Student: The target is an archaeal NrdH-redoxin, with this sequence: MKVRIYTTPRCPKCKILKKFLARKGIQFEELNLEDSDVAAELIMRDVFDLTTPILEIGEKLYLEDDLFNNDELNVEKLERILK

The starting antibody Fv, numbered sequentially along each chain, is: VH: EVQLVESGGGLIQPGGSLRLSCVVSGFNFRASMMSWIRQAPGKGLEWVSVINTKGQARYADSVKGRFTISRDSSQNTLYLQMNSLRAEDTAVYYCARWGLGPDAWGQGTLVTVSS VL: DIQMTQSPSPLSASVGDRVTITCQASQDIKNFLNWYQQKPGKAPKLLIHDATKLAAGVPSRFSGSGSGTDFTFTISSLQPEDIATYYCQQVSLVPRTFGGGTKVEIK

Folding the sequences together gives this model.
């Protein structure tokens, strides 16, 4: 199962998500969305909003508003996604 | 050569409807997200709408519910259906490729909404 | 919606002057900012993307800097052909809002 996280510098929610994945023992690749090649890939995949973090599992993308309820990580949803 | 050519603008009374067209060439339209941007006379640029490659769209609050963006990849044409037009919709309307790199813009088509 | 505040407007300068335009976002937009040039009667032209990167074919006298909320666009030595209105645009999220524009004029 391929796990990628799209992040930017100075992103508190990115830190929260990375810490959660690490505590679950999940290996992931981190991609910097400020790199225009990385951002262009997401735009080509029809992403309208580049709000970080964005989580990729297999071929599915989960956007920031899928992952967080306001400023709090949606742990229940993430645990279902990661099964 | 990338080209975007808008048409369909004109003079219309408040409450009326117009459909703008943008015929494109020189790039892979089917694989590109597309946008409409407008500029009222003597004023700044205002983003209006975007459509992705799957036909899903987003709109500025000022036009939501009145304007519909659509595309026909077989004709390399982007559309903007404008209903319930208001005086504040008076502007030059630009067709543009949505992107991070070099954006391509058309020359614009003028829509005037006046009694 | 993200508001983009651009200053000064207008701006008068002499040929050869260093011109600086600022743009402030109402929230953090990282480096997701473009700068455009619009000459009278013409469509806008992309000059700078990702806050700092020159678009292809753009002269090196144009530059951009900043990240987060505060951004600067600079013309190192103003040329007569640089008379135009300049716009910033955030491209982080929809709606992709523009600044109000800065009309650059020759004294």
């Amino acid at each position: 199962m391929k796990v990628r996280i799209y992040t930017t510098p100075r992103c508190p929610k990115c830190k929260i998500l990375k810490k959660f994945l690490a505590r679950k023992g999940i290996q992931f690749e981190e991609l910097n969305l400020e790199d225009s090649d990385v951002a262009a890939e997401l735009i080509m995949r029809d992403v309208f909003d580049l709000t970080t973090p964005i989580l990729e599992i297999g071929e599915k993308l989960y956007l920031e508003d899928d992952l967080f309820n306001n400023d709090e990580l949606n742990v229940e949803k993430l645990e279902r996604i990661l099964k | 050569e990338v080209q975007l050519v808008e048409s369909g603008g004109g003079l219309i009374q408040p409450g009326g409807s117009l459909r703008l067209s943008c015929v494109v060439s020189g790039f892979n339209f089917r694989a590109s997200m597309m946008s409409w941007i407008r500029q009222a006379p003597g004023k700044g640029l205002e983003w209006v709408s975007v459509i992705n490659t799957k036909g899903q769209a987003r709109y500025a609050d000022s036009v939501k519910g009145r304007f519909t963006i659509s595309r026909d990849s077989s004709q390399n044409t982007l559309y903007l259906q404008m209903n319930s037009l208001r005086a504040e919709d008076t502007a030059v309307y630009y067709c543009a490729r949505w992107g991070l790199g070099p954006d391509a813009w058309g020359q614009g088509t003028l829509v005037t909404v006046s009694s | 919606d993200i508001q983009m505040t651009q200053s000064p407007s207008p701006l008068s300068a002499s040929v050869g002057d260093r011109v600086t335009i600022t743009c402030q976002a109402s929230q953090d937009i990282k480096n997701f900012l473009n700068w455009y040039q619009q000459k009278p009667g013409k469509a806008p032209k992309l000059l700078i993307h990702d806050a700092t990167k020159l678009a292809a074919g753009v002269p090196s006298r144009f530059s951009g800097s900043g990240s987060g909320t505060d951004f600067t666009f600079t013309i190192s030595s103003l040329q007569p052909e640089d008379i135009a209105t300049y716009y910033c645009q955030q491209v982080s999220l929809v709606p992709r809002t523009f600044g109000g524009g800065t009309k650059v004029e020759i004294k």

Tutor: Every structure and every effect on binding here is a computed prediction, not a measurement.

Student: The first design is VL S92R, in CDR-L3, where the serine forms a backbone-to-backbone hydrogen bond with target L50. How does it affect affinity?

Tutor: Predicted affinity decreases sharply, and the Fv has no reliable placement on the target. Arginine keeps the same backbone atoms, but its long side chain may not fit where the chains come so close.

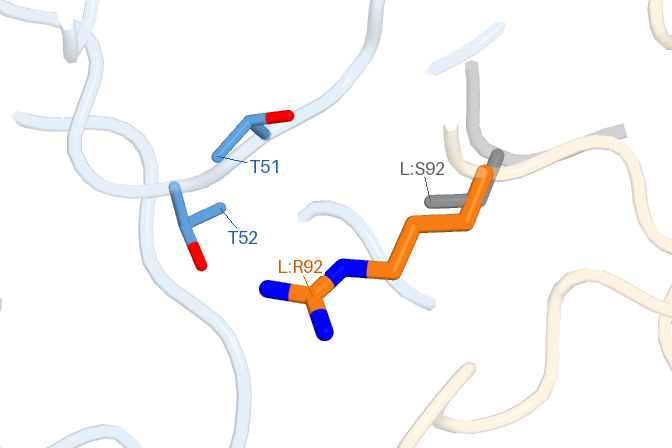
VL S92R is overlaid on the parent pose near target T51 and T52, with the old side chain gray, the new one orange and target residues blue. In every panel, a dashed line is a polar contact in that particular model; some don't hold up in repeat predictions, and the text doesn't count them.

Student: VL R96, also in CDR-L3, only grazes target I43. Is binding diminished in the R96M variant?

Tutor: Yes, greatly diminished in the prediction, and the binding geometry becomes uncertain. So slight a contact doesn't explain the loss; perhaps the arginine supports the neighboring loops.

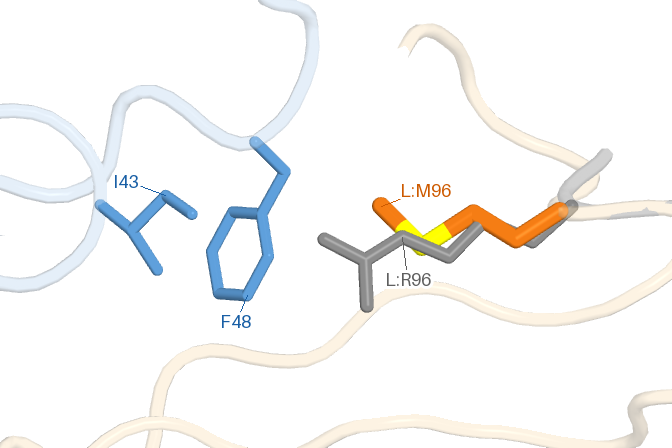
VL R96M is shown with target I43 and F48.

Student: VH G99, in CDR-H3, has no consistent contact with the target. Could G99D weaken the interaction?

Tutor: Yes, it likely weakens it, and no dependable complex emerges. There is no contact to lose, so the loop may need glycine's flexibility or tolerate a charge poorly.

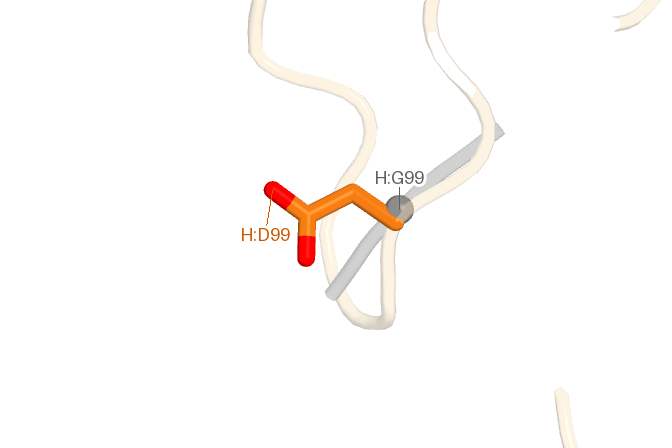
VH G99D is shown, with no target residue close enough to draw.

Student: VH A57 in CDR-H2 brushes target F48, and VL V94 in CDR-L3 hydrogen-bonds through its backbone to target D49. What consequence does VH A57D/VL V94I have?

Tutor: Modelled binding becomes much weaker, with no settled orientation. The aspartate adds negative charge near an acidic target loop, and the isoleucine may crowd the backbone bond. Either mutation, or both, could be responsible.

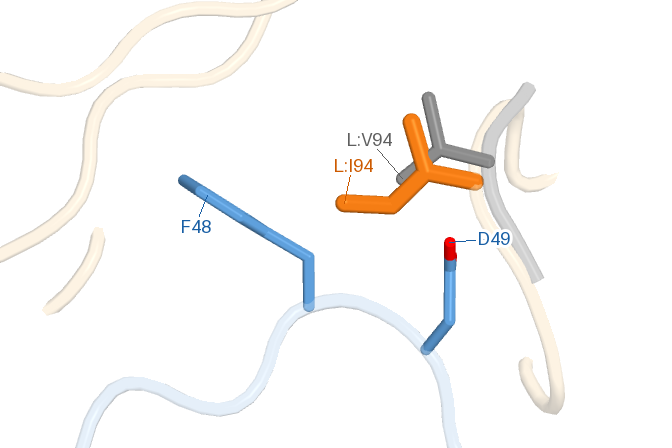
VL V94I is overlaid on the parent pose beside target F48 and D49.

Student: VH N52 in CDR-H2 rests against target D46 and F48, while VL K30 in CDR-L1 meets target T8 and E34. Is VH N52Y/VL K30P expected to enhance or reduce affinity?

Tutor: It is expected to reduce it greatly, and the new contacts can't be reliably assigned. Tyrosine adds bulk, while proline removes a charge and constrains the backbone, but this design can't separate their effects.

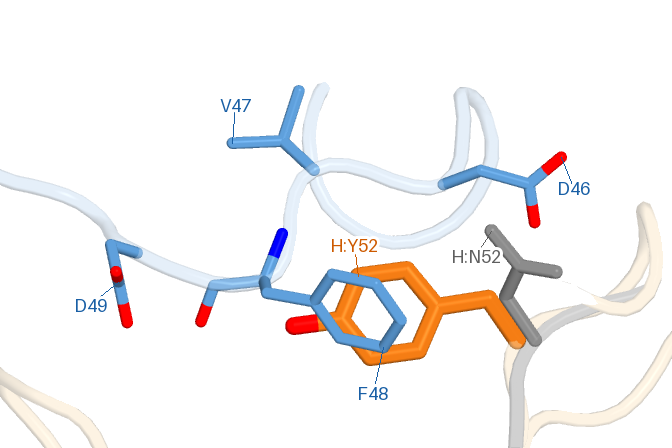
VH N52Y is overlaid on the parent pose beside target D46, V47, F48 and D49.

Student: With VH N52Y alone, replacing that asparagine against target D46 and F48, would you call the result a stronger or weaker binder?

Tutor: Much weaker, by prediction, and again without a trustworthy pose. The tyrosine is enough by itself, probably because its ring lacks room. The effect of VL K30P remains unknown.

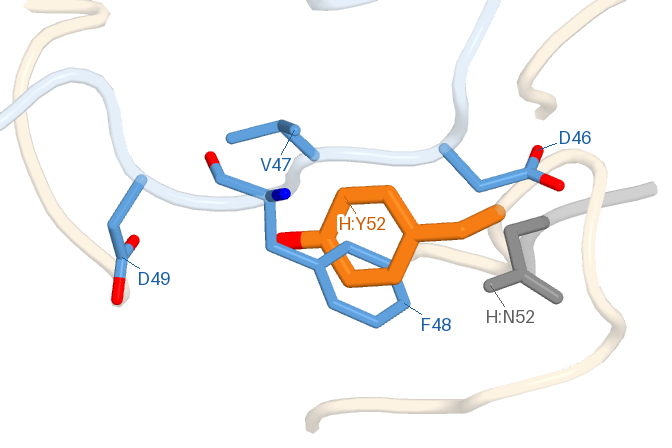
VH N52Y alone is overlaid on the parent pose near target D46, V47, F48 and D49.

Student: VH N52S puts a smaller residue at the same spot by target D46 and F48. What is the effect on affinity?

Tutor: Computed affinity decreases steeply, and the placement is unresolved. Since larger and smaller residues both lose, crowding can't be the whole story. Asparagine's particular length and amide group probably suit this site.

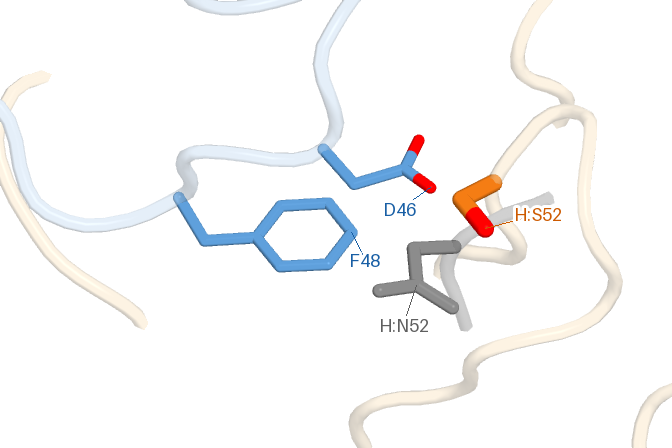
VH N52S is shown with target D46 and F48.

Student: VL F32, in CDR-L1, lies against target L33 and L50. Is binding diminished with F32D?

Tutor: Yes, it is predicted to be severely diminished, with no clear binding mode. Aspartate likely gives up the ring's hydrophobic cover of those leucines and puts a charge where burial is costly.

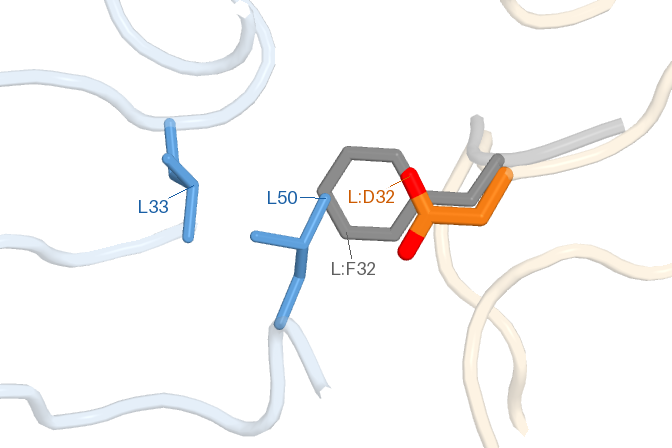
VL F32D is overlaid on the parent pose beside target L33 and L50.

Student: VH W98, in CDR-H3, makes only marginal contact with target I43 and F48. Could W98F weaken the interaction?

Tutor: Unlikely; it is predicted to strengthen it. VH F98 sits firmly against target I43, suggesting that the smaller ring fits better beside the helix while staying hydrophobic. This design becomes the parent sequence.

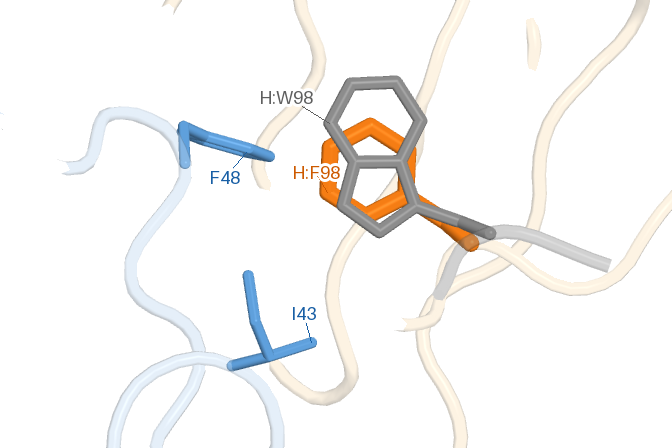
VH W98F is shown with target I43 and F48.

Student: On this new parent, what consequence does VL S92R have, given the serine's backbone bond to target L50?

Tutor: Predicted binding becomes much weaker. The Fv adopts a different pose, in which VL R92 forms a salt bridge with target D37. Arginine again seems incompatible with the original fit, and the new ion pair apparently doesn't compensate.

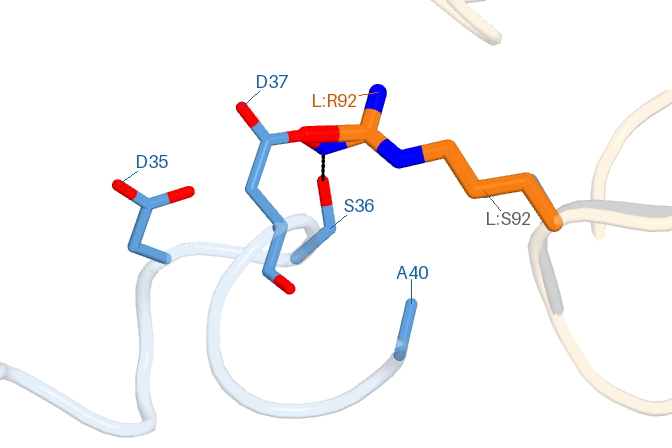
VL S92R is shown near target D35, S36, D37 and A40, with the parent binder overlaid on the new pose.

Student: VH T53, in CDR-H2, nestles against target D46 and hydrogen-bonds to it through both backbone and side chain. Is T53K expected to enhance or reduce affinity?

Tutor: It is expected to reduce it heavily, leaving the docking uncertain. Lysine complements the charge, but probably can't reproduce the short-range grip of threonine's hydroxyl.

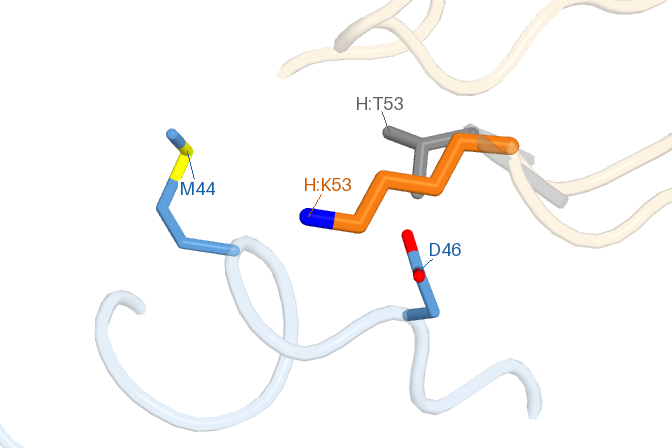
VH T53K is shown with target M44 and D46.

Student: VL L93, in CDR-L3, leans on target D49. Would L93K make a stronger or weaker binder?

Tutor: Stronger, according to the prediction. VL K93 keeps the contact with target D49. No salt bridge appears, but a positive side chain plausibly suits that acidic neighbor better than leucine does. The mutation joins VH W98F in the parent sequence.

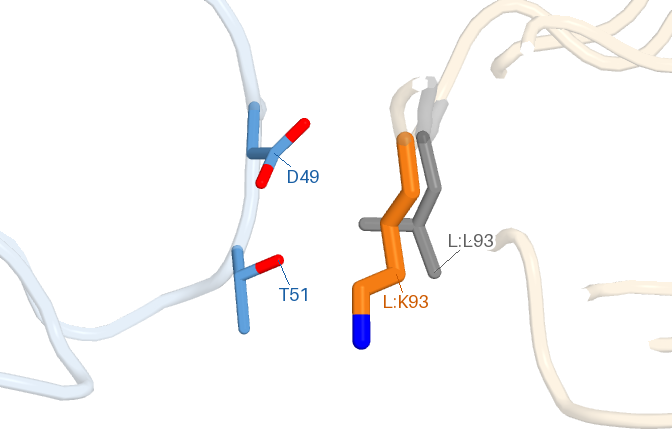
VL L93K is shown with target D49 and T51.

Student: VH R58, in CDR-H2, lies against target F48. How does R58N affect affinity?

Tutor: Predicted affinity decreases. VH N58 makes no lasting contact with the target. Arginine's long chain and flat, charged tip suit an aromatic ring, and asparagine is probably too short to reach it.

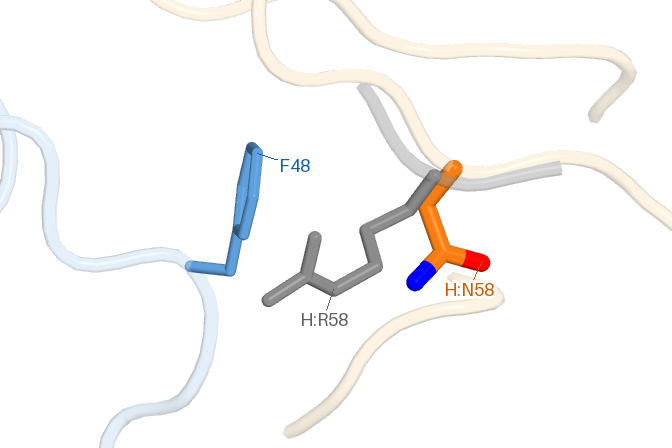
VH R58N is shown with target F48.

Student: VH A31, in CDR-H1, just skims target M44. Is binding diminished with A31G?

Tutor: No, it is essentially undiminished in the prediction. Glycine loses that faint contact, which suggests the methyl group contributes little. The parent sequence keeps alanine.

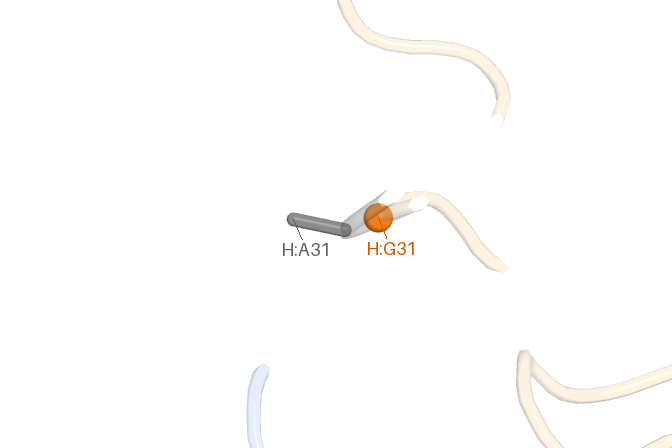
VH A31G is shown, with no target residue near enough to draw.

Student: VH N52 still contacts target D46 and F48 in the parent carrying VH W98F/VL L93K. Could VH N52Y weaken the interaction here?

Tutor: Yes, it likely weakens it drastically, once more without a credible pose. The gains elsewhere don't seem to relax the need for asparagine's shape and chemistry.

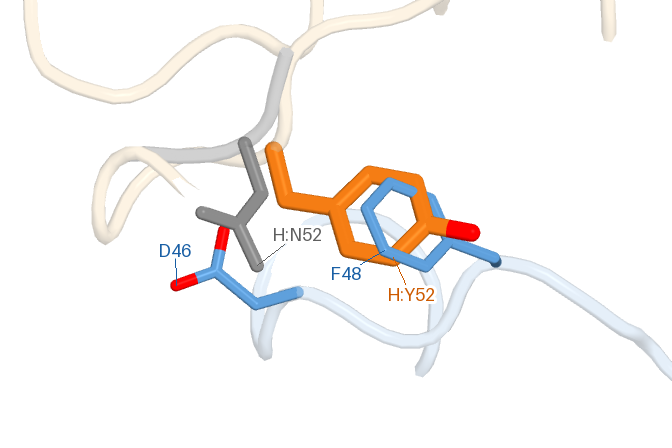
VH N52Y is overlaid on the current parent's pose beside target D46 and F48.

Student: VH Q56, in CDR-H2, only lightly touches target F48 in this parent. What consequence does Q56V have?

Tutor: None to speak of; modelled binding is about unchanged. Valine does settle against target F48, but the extra contact may add little when other residues already surround that ring. The parent keeps glutamine.

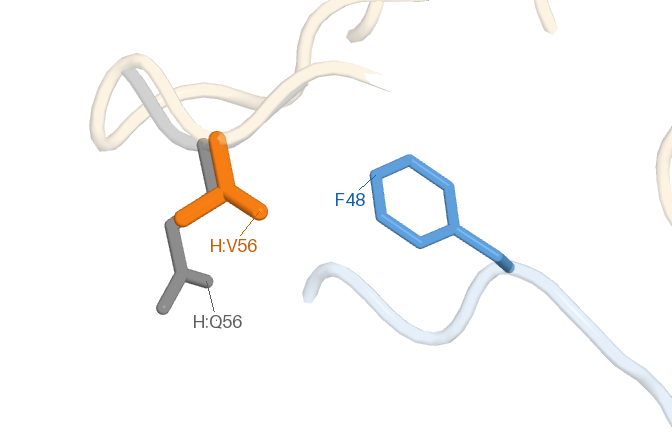
VH Q56V is shown with target F48.

Student: VH P102 in CDR-H3 has no persistent target contact, and VL K30 touches target T8 and E34. Is VH P102S/VL K30Y expected to enhance or reduce affinity?

Tutor: It is expected to enhance it. VL Y30 keeps both contacts, reaches target T51 and hydrogen-bonds to the backbone of target T52. Elsewhere, VH L100 gains contact with target L50, VL F32 meets target A39, and VL S92 adds a hydrogen bond to the backbone of target L50.

Tyrosine's broad ring and hydroxyl plausibly suit this partly polar patch. VH S102 stays off the target but could alter how its loop sits, so neither mutation gets sole credit. Both enter the parent sequence.

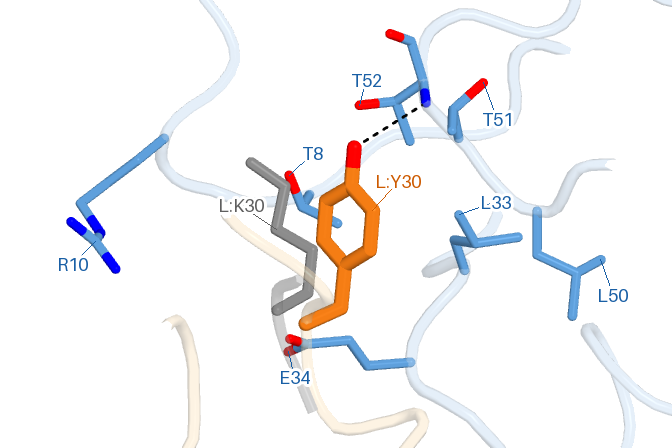
VL K30Y is shown with target T8, R10, L33, E34, L50, T51 and T52.

Student: Which design is best overall?

Tutor: That last one, with VH W98F/P102S and VL K30Y/L93K. It is predicted to bind far better than the starting design, and its interface is modelled with confidence. Its sequence is: VH: EVQLVESGGGLIQPGGSLRLSCVVSGFNFRASMMSWIRQAPGKGLEWVSVINTKGQARYADSVKGRFTISRDSSQNTLYLQMNSLRAEDTAVYYCARFGLGSDAWGQGTLVTVSS VL: DIQMTQSPSPLSASVGDRVTITCQASQDIYNFLNWYQQKPGKAPKLLIHDATKLAAGVPSRFSGSGSGTDFTFTISSLQPEDIATYYCQQVSKVPRTFGGGTKVEIK

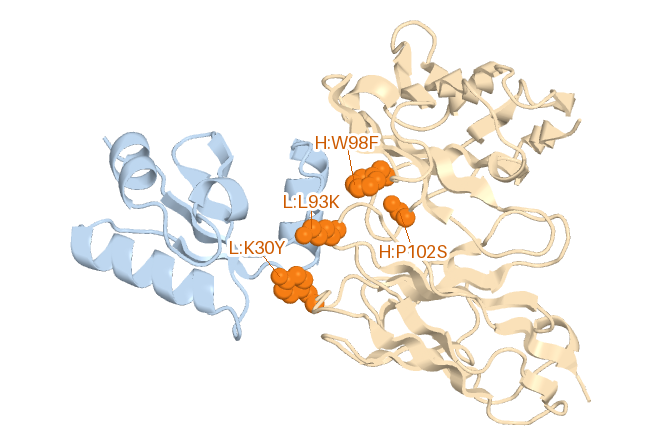
The final complex is shown with the target pale blue, the binder pale orange and the side chains that differ from the start as orange spheres.

Student: What does this target want from a binder?

Tutor: The predictions favor hydrophobic cover for its nonpolar surface: phenylalanine at VH 98 against target I43, leucine at VH 100 across target A39, A40, I43 and L50, and phenylalanine at VL 32 over target L33 and L50. Target F48 is surrounded by VH M33, V50, N52 and R58 and VL V94, with arginine's reach preferred at VH 58.

They also favor closely fitted polar residues: VH N52 and T53 at target D46, a small VL S92 at the backbone of target L50, and lysine at VL 93 beside target D49, which the VL V94 backbone also holds. Tyrosine at VL 30 suits the patch around target E34, T51 and T52, though its benefit appears only together with VH P102S.

They disfavor aspartate at VL 32 or VH 99, tyrosine or serine at VH 52, and long positive side chains at VL 92 or VH 53. VL R96 is worth keeping despite its slight contact, while VH 31 and 56 tolerate the mutations tried without a predicted gain.